The target is the NAD-dependent DNA ligase LigA from Haemophilus.

Target sequence: MGEATALNLANHFKTLDALKDANLEELQQVPDVGEVVANRIFIFWREAHNVAVVEDLIAQGVHWETVEVKEASENLFKDKTVVLTGTLTQMGRNEAKALLQQLGAKVSGSVSSKTDFVIAGDAAGSKLAKAQELNITVLTEEEFLAQITR

Starting minibinder sequence: SEKLKKIFELLWELVKNEIESYKAAFKAAGDDDEDEEELDEIEDEARDALEEILKKAPDGRFLLAFLVFLIGGGIDPREYLRLIRRFAKRAQ

Folding the sequences together gives this model.
């Protein structure tokens, strides 16, 4: 199974619970997933040891960023211009950018009068100062996470 | 780093079990000693690639896709290693 197929499965099912509960027909609806790959995935979840390994990974804080963030109509960021600044501690910068784009936001590298939100991590510098000067709403990383999760 | 070490051990268990399955299949098919040595090298290189992935602290969507890849397995051990290395190159 290639990387593209793995991404297609992840995007289609969105959560490990959905993948675990999928039948062979549902698995094969995913592009490039044939009977062999579908059977391997199906059998994986039928062994208690395999389930325990995955549950331990989740307990260690491996984040499963599903596409089940708030719908575009339910979030603050749709059609908004957002700037990320500083060091994020709970997710990667590219991850945060991808989530914002998925919610319908435009992620920009610089703060301007058109900026609607600044998300400030640790050691935020001149971009935070400029956001405060322009009266732009500033969210902490924790506040951002709270706005995007159900 | 203790948390990261534990995550590595869990992911390595999945990778190692898949490689051991390939080794067993090759032995049953009567393949020669050169294939077994290559599989040992593949195992060592897969371990290094997994360490590289985790050192880069990839995002959760990447890790989900990587876990789905591990669950689905590969067709043959060389392709499996190649794909793990591709994941390592694309980790942040």
């Amino acid at each position: 199974m290639g990387e593209a197929t793995a991404l297609n499965l992840a995007n289609h099912f969105k959560t490990l619970d959905a993948l675990k509960d999928a039948n062979l027909e549902e698995l094969q609806q995913v592009p490039d997933v044939g009977e062999v790959v579908a059977n391997r995935i199906f059998i994986f979840w039928r062994e208690a040891h395999n389930v325990a390994v995955v549950e331990d990974l989740i307990a260690q804080g491996v984040h499963w960023e599903t596409v089940e963030v708030k719908e575009a109509s339910e979030n603050l960021f749709k059609d908004k211009t957002v700037v990320l600044t500083g060091t994020l501690t709970q997710m990667g910068r590219n991850e945060a950018k991808a989530l914002l784009q998925q919610l319908g936001a435009k992620v920009s590298g610089s703060v301007s009068s058109k900026t609607d939100f600044v998300i400030a991590g640790d050691a935020a510098g001149s971009k935070l100062a400029k956001a405060q000067e322009l009266n732009i709403t500033v969210l902490t990383e924790e506040e951002f996470l709270a706005q995007i999760t159900r | 780093s203790e948390k990261l070490k534990k995550i590595f051990e869990l992911l390595w268990e999945l990778v190692k079990n898949e490689i051991e399955s390939y080794k067993a299949a090759f032995k049953a098919a009567g393949d020669d000693d050169e294939d077994e040595e290559e599989l040992d090298e593949i195992e060592d290189e897969a371990r290094d690639a997994l360490e590289e992935i985790l050192k880069k602290a990839p995002d959760g969507r990447f890790l989900l896709a990587f876990l789905v890849f591990l669950i689905g397995g590969g067709i043959d051990p060389r392709e499996y290693l190649r794909l793990i290395r591709r994941f390592a190159k694309r980790a942040q």

All structures and binding changes here are computed by a prediction model, and none is measured experimentally.

## Candidate 1: E18R, G74A

In the starting binder, Glu18 of helix 1 forms a salt bridge with target Arg40, while loop residue Gly74 has no steady partner. The candidate ranks higher and becomes the parent sequence. Arg18 only grazes target Phe44, Ala74 brushes target Met1 and Arg40, and binder Glu13 gains packing against target Val53. The salt bridge appears dispensable, though these light contacts do not clearly explain the gain.

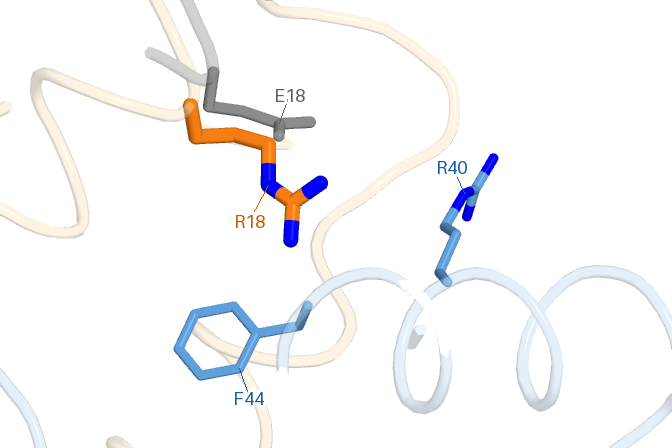
E18R beside target Arg40 and Phe44, with the old side chain gray, the new one orange and target residues blue. These views use one predicted model apiece and draw its polar contacts as dashes; the text counts only contacts that most of the models share.

## Candidate 2: F69Y, A74M

Binder Phe69, in helix 3, rests against target Met1, and Ala74 lightly touches target Met1 and Arg40. Together the replacements are predicted to be severely damaging. The model cannot place the binder reliably. An added hydroxyl or a longer loop side chain may fit poorly near target Met1.

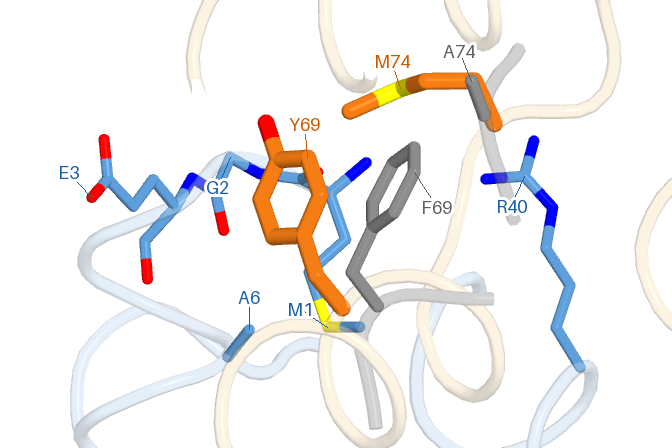
F69Y and A74M laid onto the parent's pose, near target Met1, Ala6 and Arg40.

## Candidate 3: L10K, F69M

Leu10 of binder helix 1 lies against target Val53, Asp56 and Leu57, and binder Phe69 meets target Met1. This pair is inferior by the score. Lys10 keeps the same neighbours and adds a salt bridge to target Asp56, while Met69 only skims target Met1 and Ala6. The new charge pair may not repay the loss of hydrophobic character at position 10 or of aromatic packing at 69.

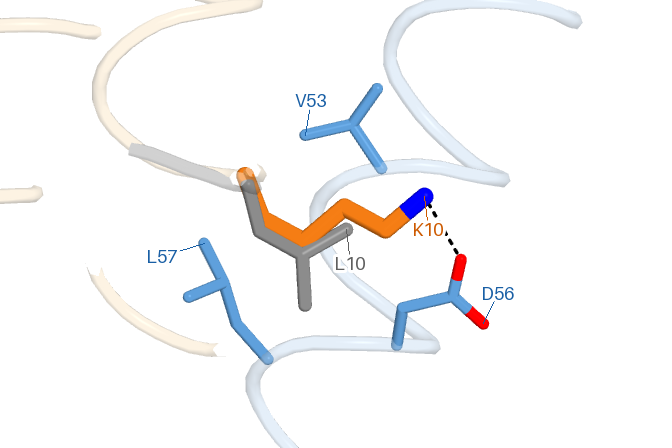
L10K among target Val53, Asp56 and Leu57, with the parent laid onto the new pose.

## Candidate 4: D59N, V68K

Binder loop residue Asp59 has no lasting target contact, whereas Val68 of helix 3 sits against target Ala6 and Leu9. The candidate ranks far lower, and no dependable complex emerges. Putting a charge on that nonpolar patch is the likelier cause, although the replacements are not separated.

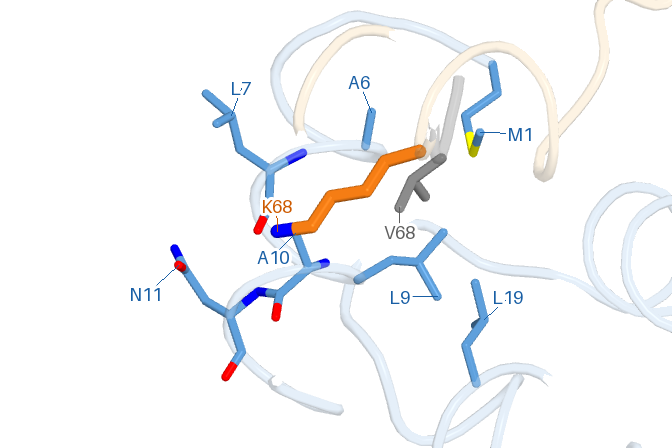
V68K laid onto the parent's pose, near target Ala6, Leu9 and Ala10.

## Candidate 5: L14Q, F87M

Binder Leu14, in helix 1, contacts target Phe44 and Val53, and Phe87, in helix 4, leans on target Glu3. The result is far inferior by the score, with the binder's placement uncertain. Glutamine's polar amide probably suits the hydrophobic site poorly, and losing the ring at 87 may contribute.

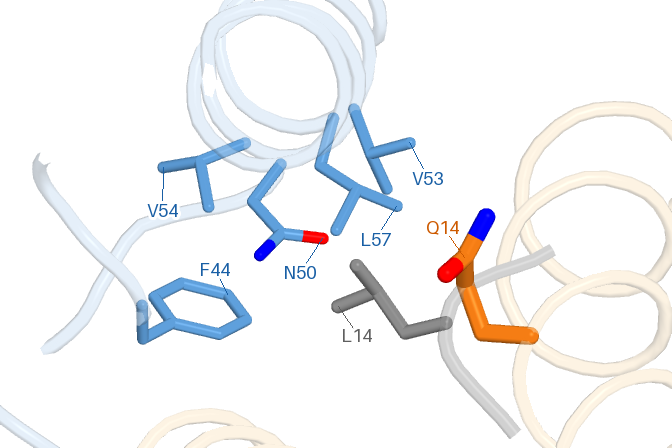
L14Q beside target Phe44, Asn50 and Val53.

## Candidate 6: K3S, I7D, R18Y, F69Y

Binder Lys3 lies along target Gln60 and hydrogen-bonds to its backbone, and Ile7 contacts target Gln60 and Val62. Binder Arg18 grazes target Phe44, and Phe69 rests on target Met1. The set is predicted to be highly damaging and yields no trustworthy arrangement. Aspartate at a hydrophobic position is one suspect. F69Y, shared with candidate 2, is another, but neither is tested alone.

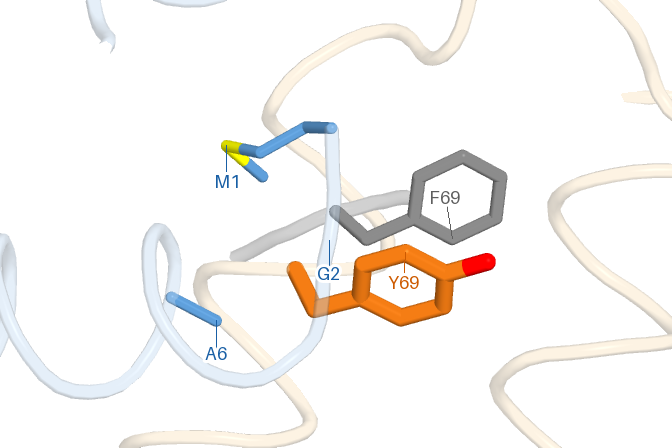
F69Y near target Met1, Gly2 and Ala6.

## Candidate 7: G60N, I75P

Gly60, at the start of binder helix 3, has no steady partner, and loop residue Ile75 just reaches target Arg40. These replacements are predicted to be advantageous, and both enter the parent sequence. Asn60 hydrogen-bonds to the backbone of target His63, while Pro75 keeps the faint contact with target Arg40. Binder Gly73 loses its backbone hydrogen bond to target Met1. The new polar anchor may outweigh that loss, or proline may help by stiffening the loop.

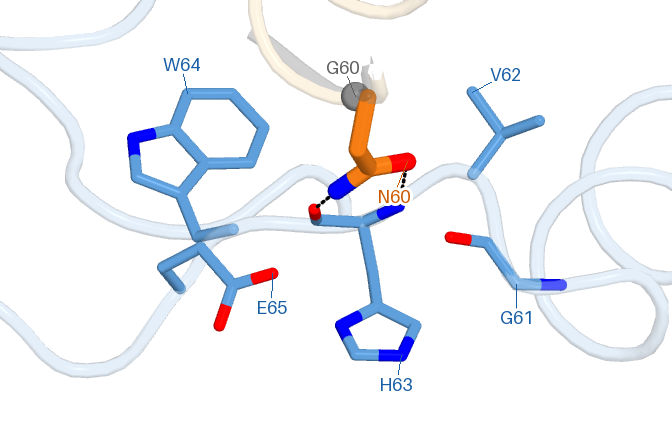
G60N beside target Gly61 through Glu65, with the earlier binder laid onto the new pose.

## Candidate 8: A65S, V68K

In binder helix 3, Ala65 contacts target Leu7, and Val68 contacts target Ala6 and Leu9. The candidate ranks lower. Ser65 hydrogen-bonds to target Glu95, Lys68 lies against target Ala6, Ala10 and Trp64, and binder Ile7, Leu14 and Asn60 gain packing. Lysine can therefore fit here in the model, but the cost of taking its charge out of water may exceed the value of the added contacts, consistent with candidate 4.

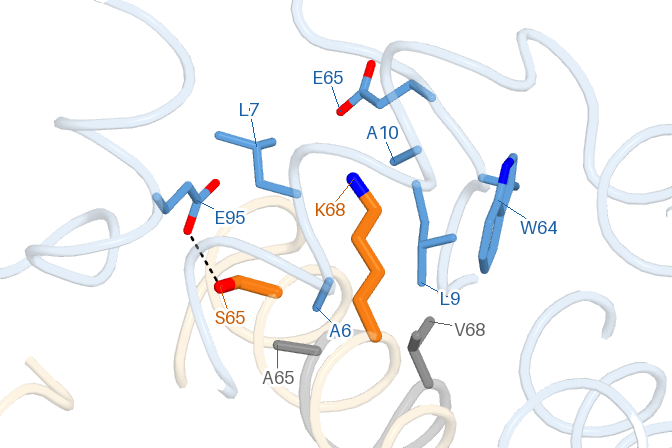
V68K and A65S with target Ala6, Leu7, Ala10, Trp64 and Glu95.

## Candidate 9: S21H, V68L, L83M, F87Y

Ser21 of binder helix 1 makes no steady contact, and Val68 sits on target Ala6 and Leu9. In binder helix 4, Leu83 brushes target Met1 and Gly2, and Phe87 meets target Glu3. Superior by the score, this candidate becomes the parent sequence.

Leu68 now packs against target Ala6, Ala10 and Trp64, and binder His21 and Asn17 both hydrogen-bond to target Glu47. Met83 and Tyr87 keep their predecessors' partners. Binder Ile7 and Leu14 also reach target Leu57 and Asn50, respectively. Leucine plausibly offers the reach of lysine without its charge, but the new hydrogen bonds could matter as much.

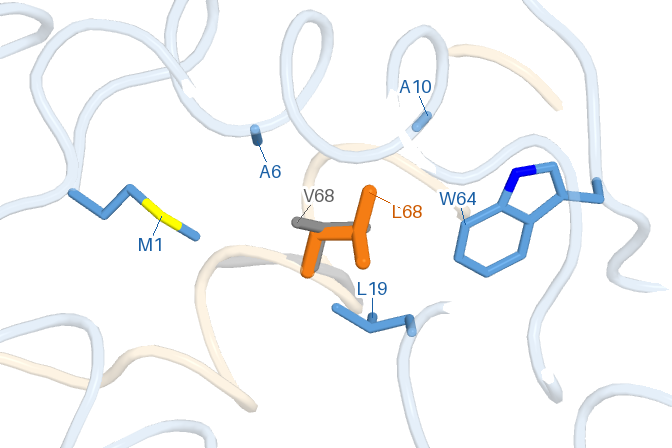
V68L near target Ala6, Ala10 and Trp64, with the earlier binder laid onto the new pose.

## Candidate 10: L67N, A74S

Leu67 of binder helix 3 nestles against target Val54 and Leu57, while Ala74 skims target Arg40. The pair ranks much lower. Asn67 retains only a light touch on target Leu57, and Ser74 behaves much as alanine does. The contacts just gained by binder Ile7, Leu14 and Asn17 disappear. A shorter, polar side chain at 67 probably leaves the hydrophobic centre underfilled and loosens helix 1 too.

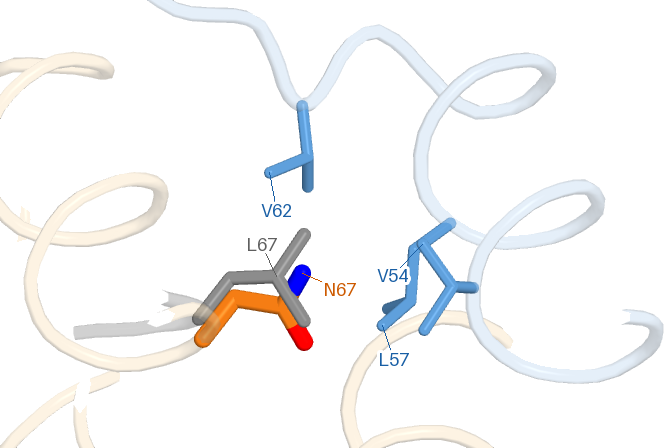
L67N beside target Val54, Leu57 and Val62.

## Candidate 11: R61P, L64G

In binder helix 3, Arg61 contacts target Val67 and hydrogen-bonds to the backbone of target Arg150, and Leu64 lies on target Trp64 and Glu65. The replacements are predicted to be tolerated, ranking about level, and are not carried forward. Pro61 rests on target Glu65, and Gly64 grazes target Val62 through Trp64.

Binder Asn60 trades its hydrogen bonds with target His63 for one to the backbone of target Gly61. Binder Lys3 bonds to the backbone of target Gln60, while Ile7 loses target Leu57. This part of the interface seems able to rearrange and compensate.

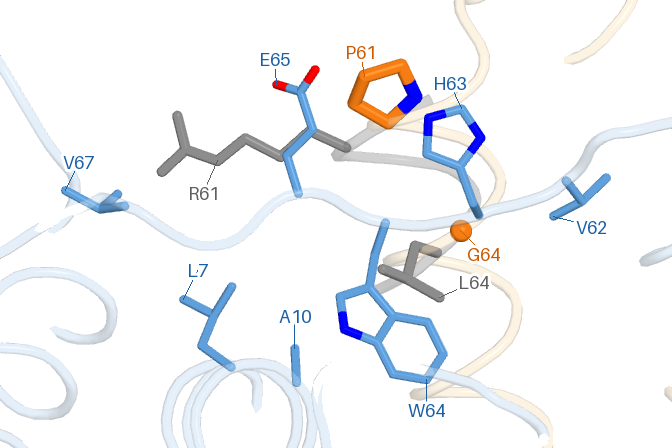
R61P and L64G near target Trp64, Glu65 and Val67.

## Candidate 12: L10V, I71V, K89E, R90V

Binder Leu10 contacts target Val53, Asp56 and Leu57, and Ile71 of helix 3 fits against target Ile41, Phe44 and Trp45. In binder helix 4, Lys89 has no steady partner, while Arg90 forms a salt bridge with target Glu3 and touches target Gln90. The combination is predicted to be severely damaging, leaving no reliable docking. Smaller valines at 10 and 71 may open gaps, and the lost positive charge may also count.

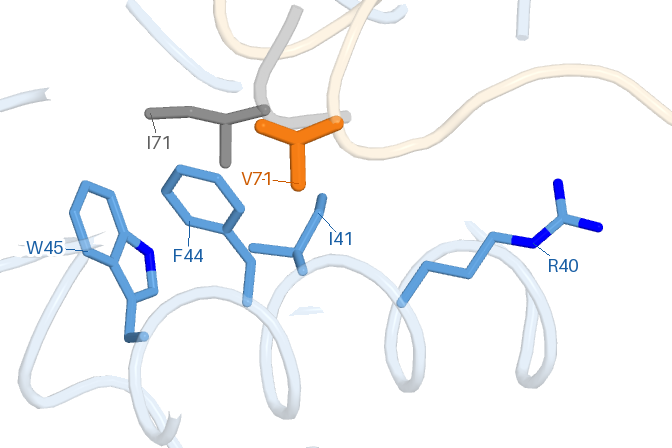
I71V beside target Arg40, Ile41, Phe44 and Trp45.

## Candidate 13: N60L, L64E, R86D, R90S

Binder Asn60 hydrogen-bonds to target His63 and Glu65, and Leu64 covers target Trp64 and Glu65. In helix 4, binder Arg86 brushes target Thr89 and Gln90, and Arg90 pairs with target Glu3. By the score, the candidate is greatly inferior.

Leu60 merely skims target Gly61 and Val62, Asp86 has no steady contact, and Ser90 just reaches target Asn94. Glu64 packs against target His63 and Trp64 and bonds to the latter's backbone, but binder Ile7 and Ala65 lose packing. Removing the polar anchors at 60 and 90 while adding negative charge is a plausible explanation.

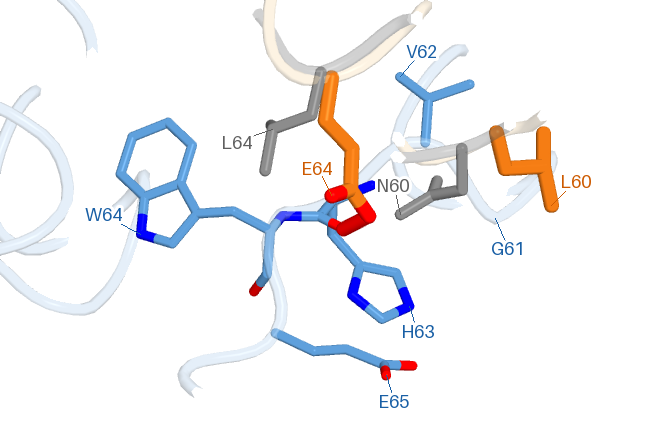
L64E and N60L along target Gly61 through Glu65, with the parent laid onto the new pose.

## Candidate 14: I7V, R82Q

Binder Ile7 contacts target Leu57, Gln60 and Val62, whereas Arg82 of helix 4 has no lasting partner. This candidate ranks lower. Val7 keeps only target Gln60, and Gln82 still makes no steady contact. Isoleucine's extra carbon appears necessary to span the site.

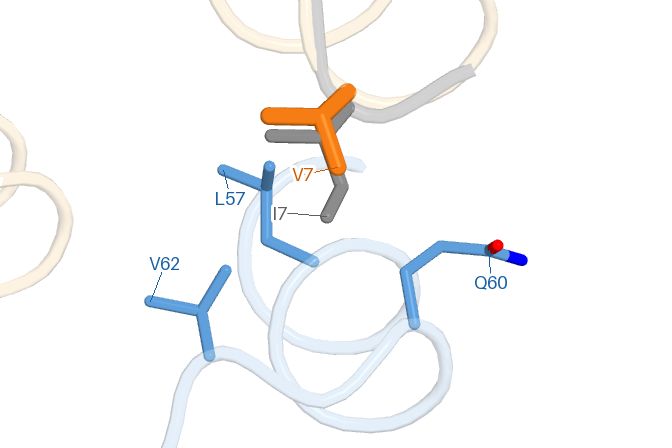
I7V with target Leu57, Gln60 and Val62.

## Candidate 15: I7F, L64M

Binder Ile7 again starts against target Leu57, Gln60 and Val62, and Leu64 against target Trp64 and Glu65. The pair is predicted to be strongly damaging. The binder shifts, bringing Phe7 onto target Val53 and Leu57 and Met64 onto target Trp45 and Trp64. Binder Leu10 leaves target Asp56 and Leu57 for Phe44 and Asn50. The bulky ring may push helix 1 out of register, though methionine could share responsibility.

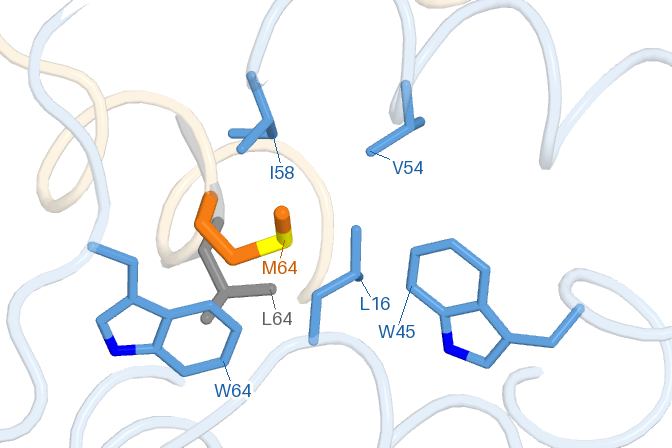
L64M near target Trp45 and Trp64, with the parent laid onto the new pose.

## The resulting design

Candidate 9 is the best overall and ranks far higher than the start. It carries E18R, S21H, G60N, V68L, G74A, I75P, L83M and F87Y, and its interface is predicted with confidence.

Final sequence: SEKLKKIFELLWELVKNRIEHYKAAFKAAGDDDEDEEELDEIEDEARDALEEILKKAPDNRFLLAFLLFLIGGAPDPREYLRMIRRYAKRAQ

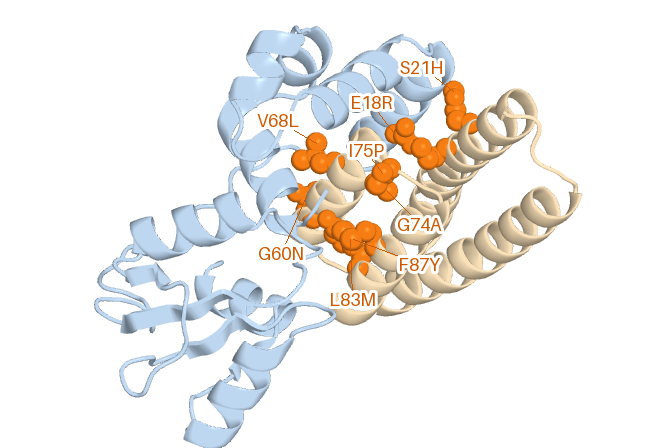
The final complex, with the target pale blue, the binder pale orange and side chains that differ from the start as orange spheres.

## What the predictions favor

The predictions favor a hydrophobic face of well-sized aliphatic side chains. Binder Ile7, Leu10, Leu14 and Leu67 cover target Phe44, Val53, Val54, Leu57 and Val62. Binder Ile71 meets target Ile41, Phe44 and Trp45, and Leu68 reaches target Ala6, Ala10 and Trp64.

Around that face, they favor polar partners: binder Asn60 for target His63 and Glu65, Asn17 and His21 for target Glu47, and Arg90 for target Glu3. Binder positions 61 and 64 tolerate some change, and the salt bridge from position 18 appears optional.

Because replacements come in groups, what to avoid remains an inference: charged or polar side chains at binder positions 7, 10, 14, 67 and 68, smaller ones at 7, 10 and 71, a large ring at 7, and departures from Phe69. An extra hydrogen bond or salt bridge is not expected to make up for disturbing the hydrophobic face.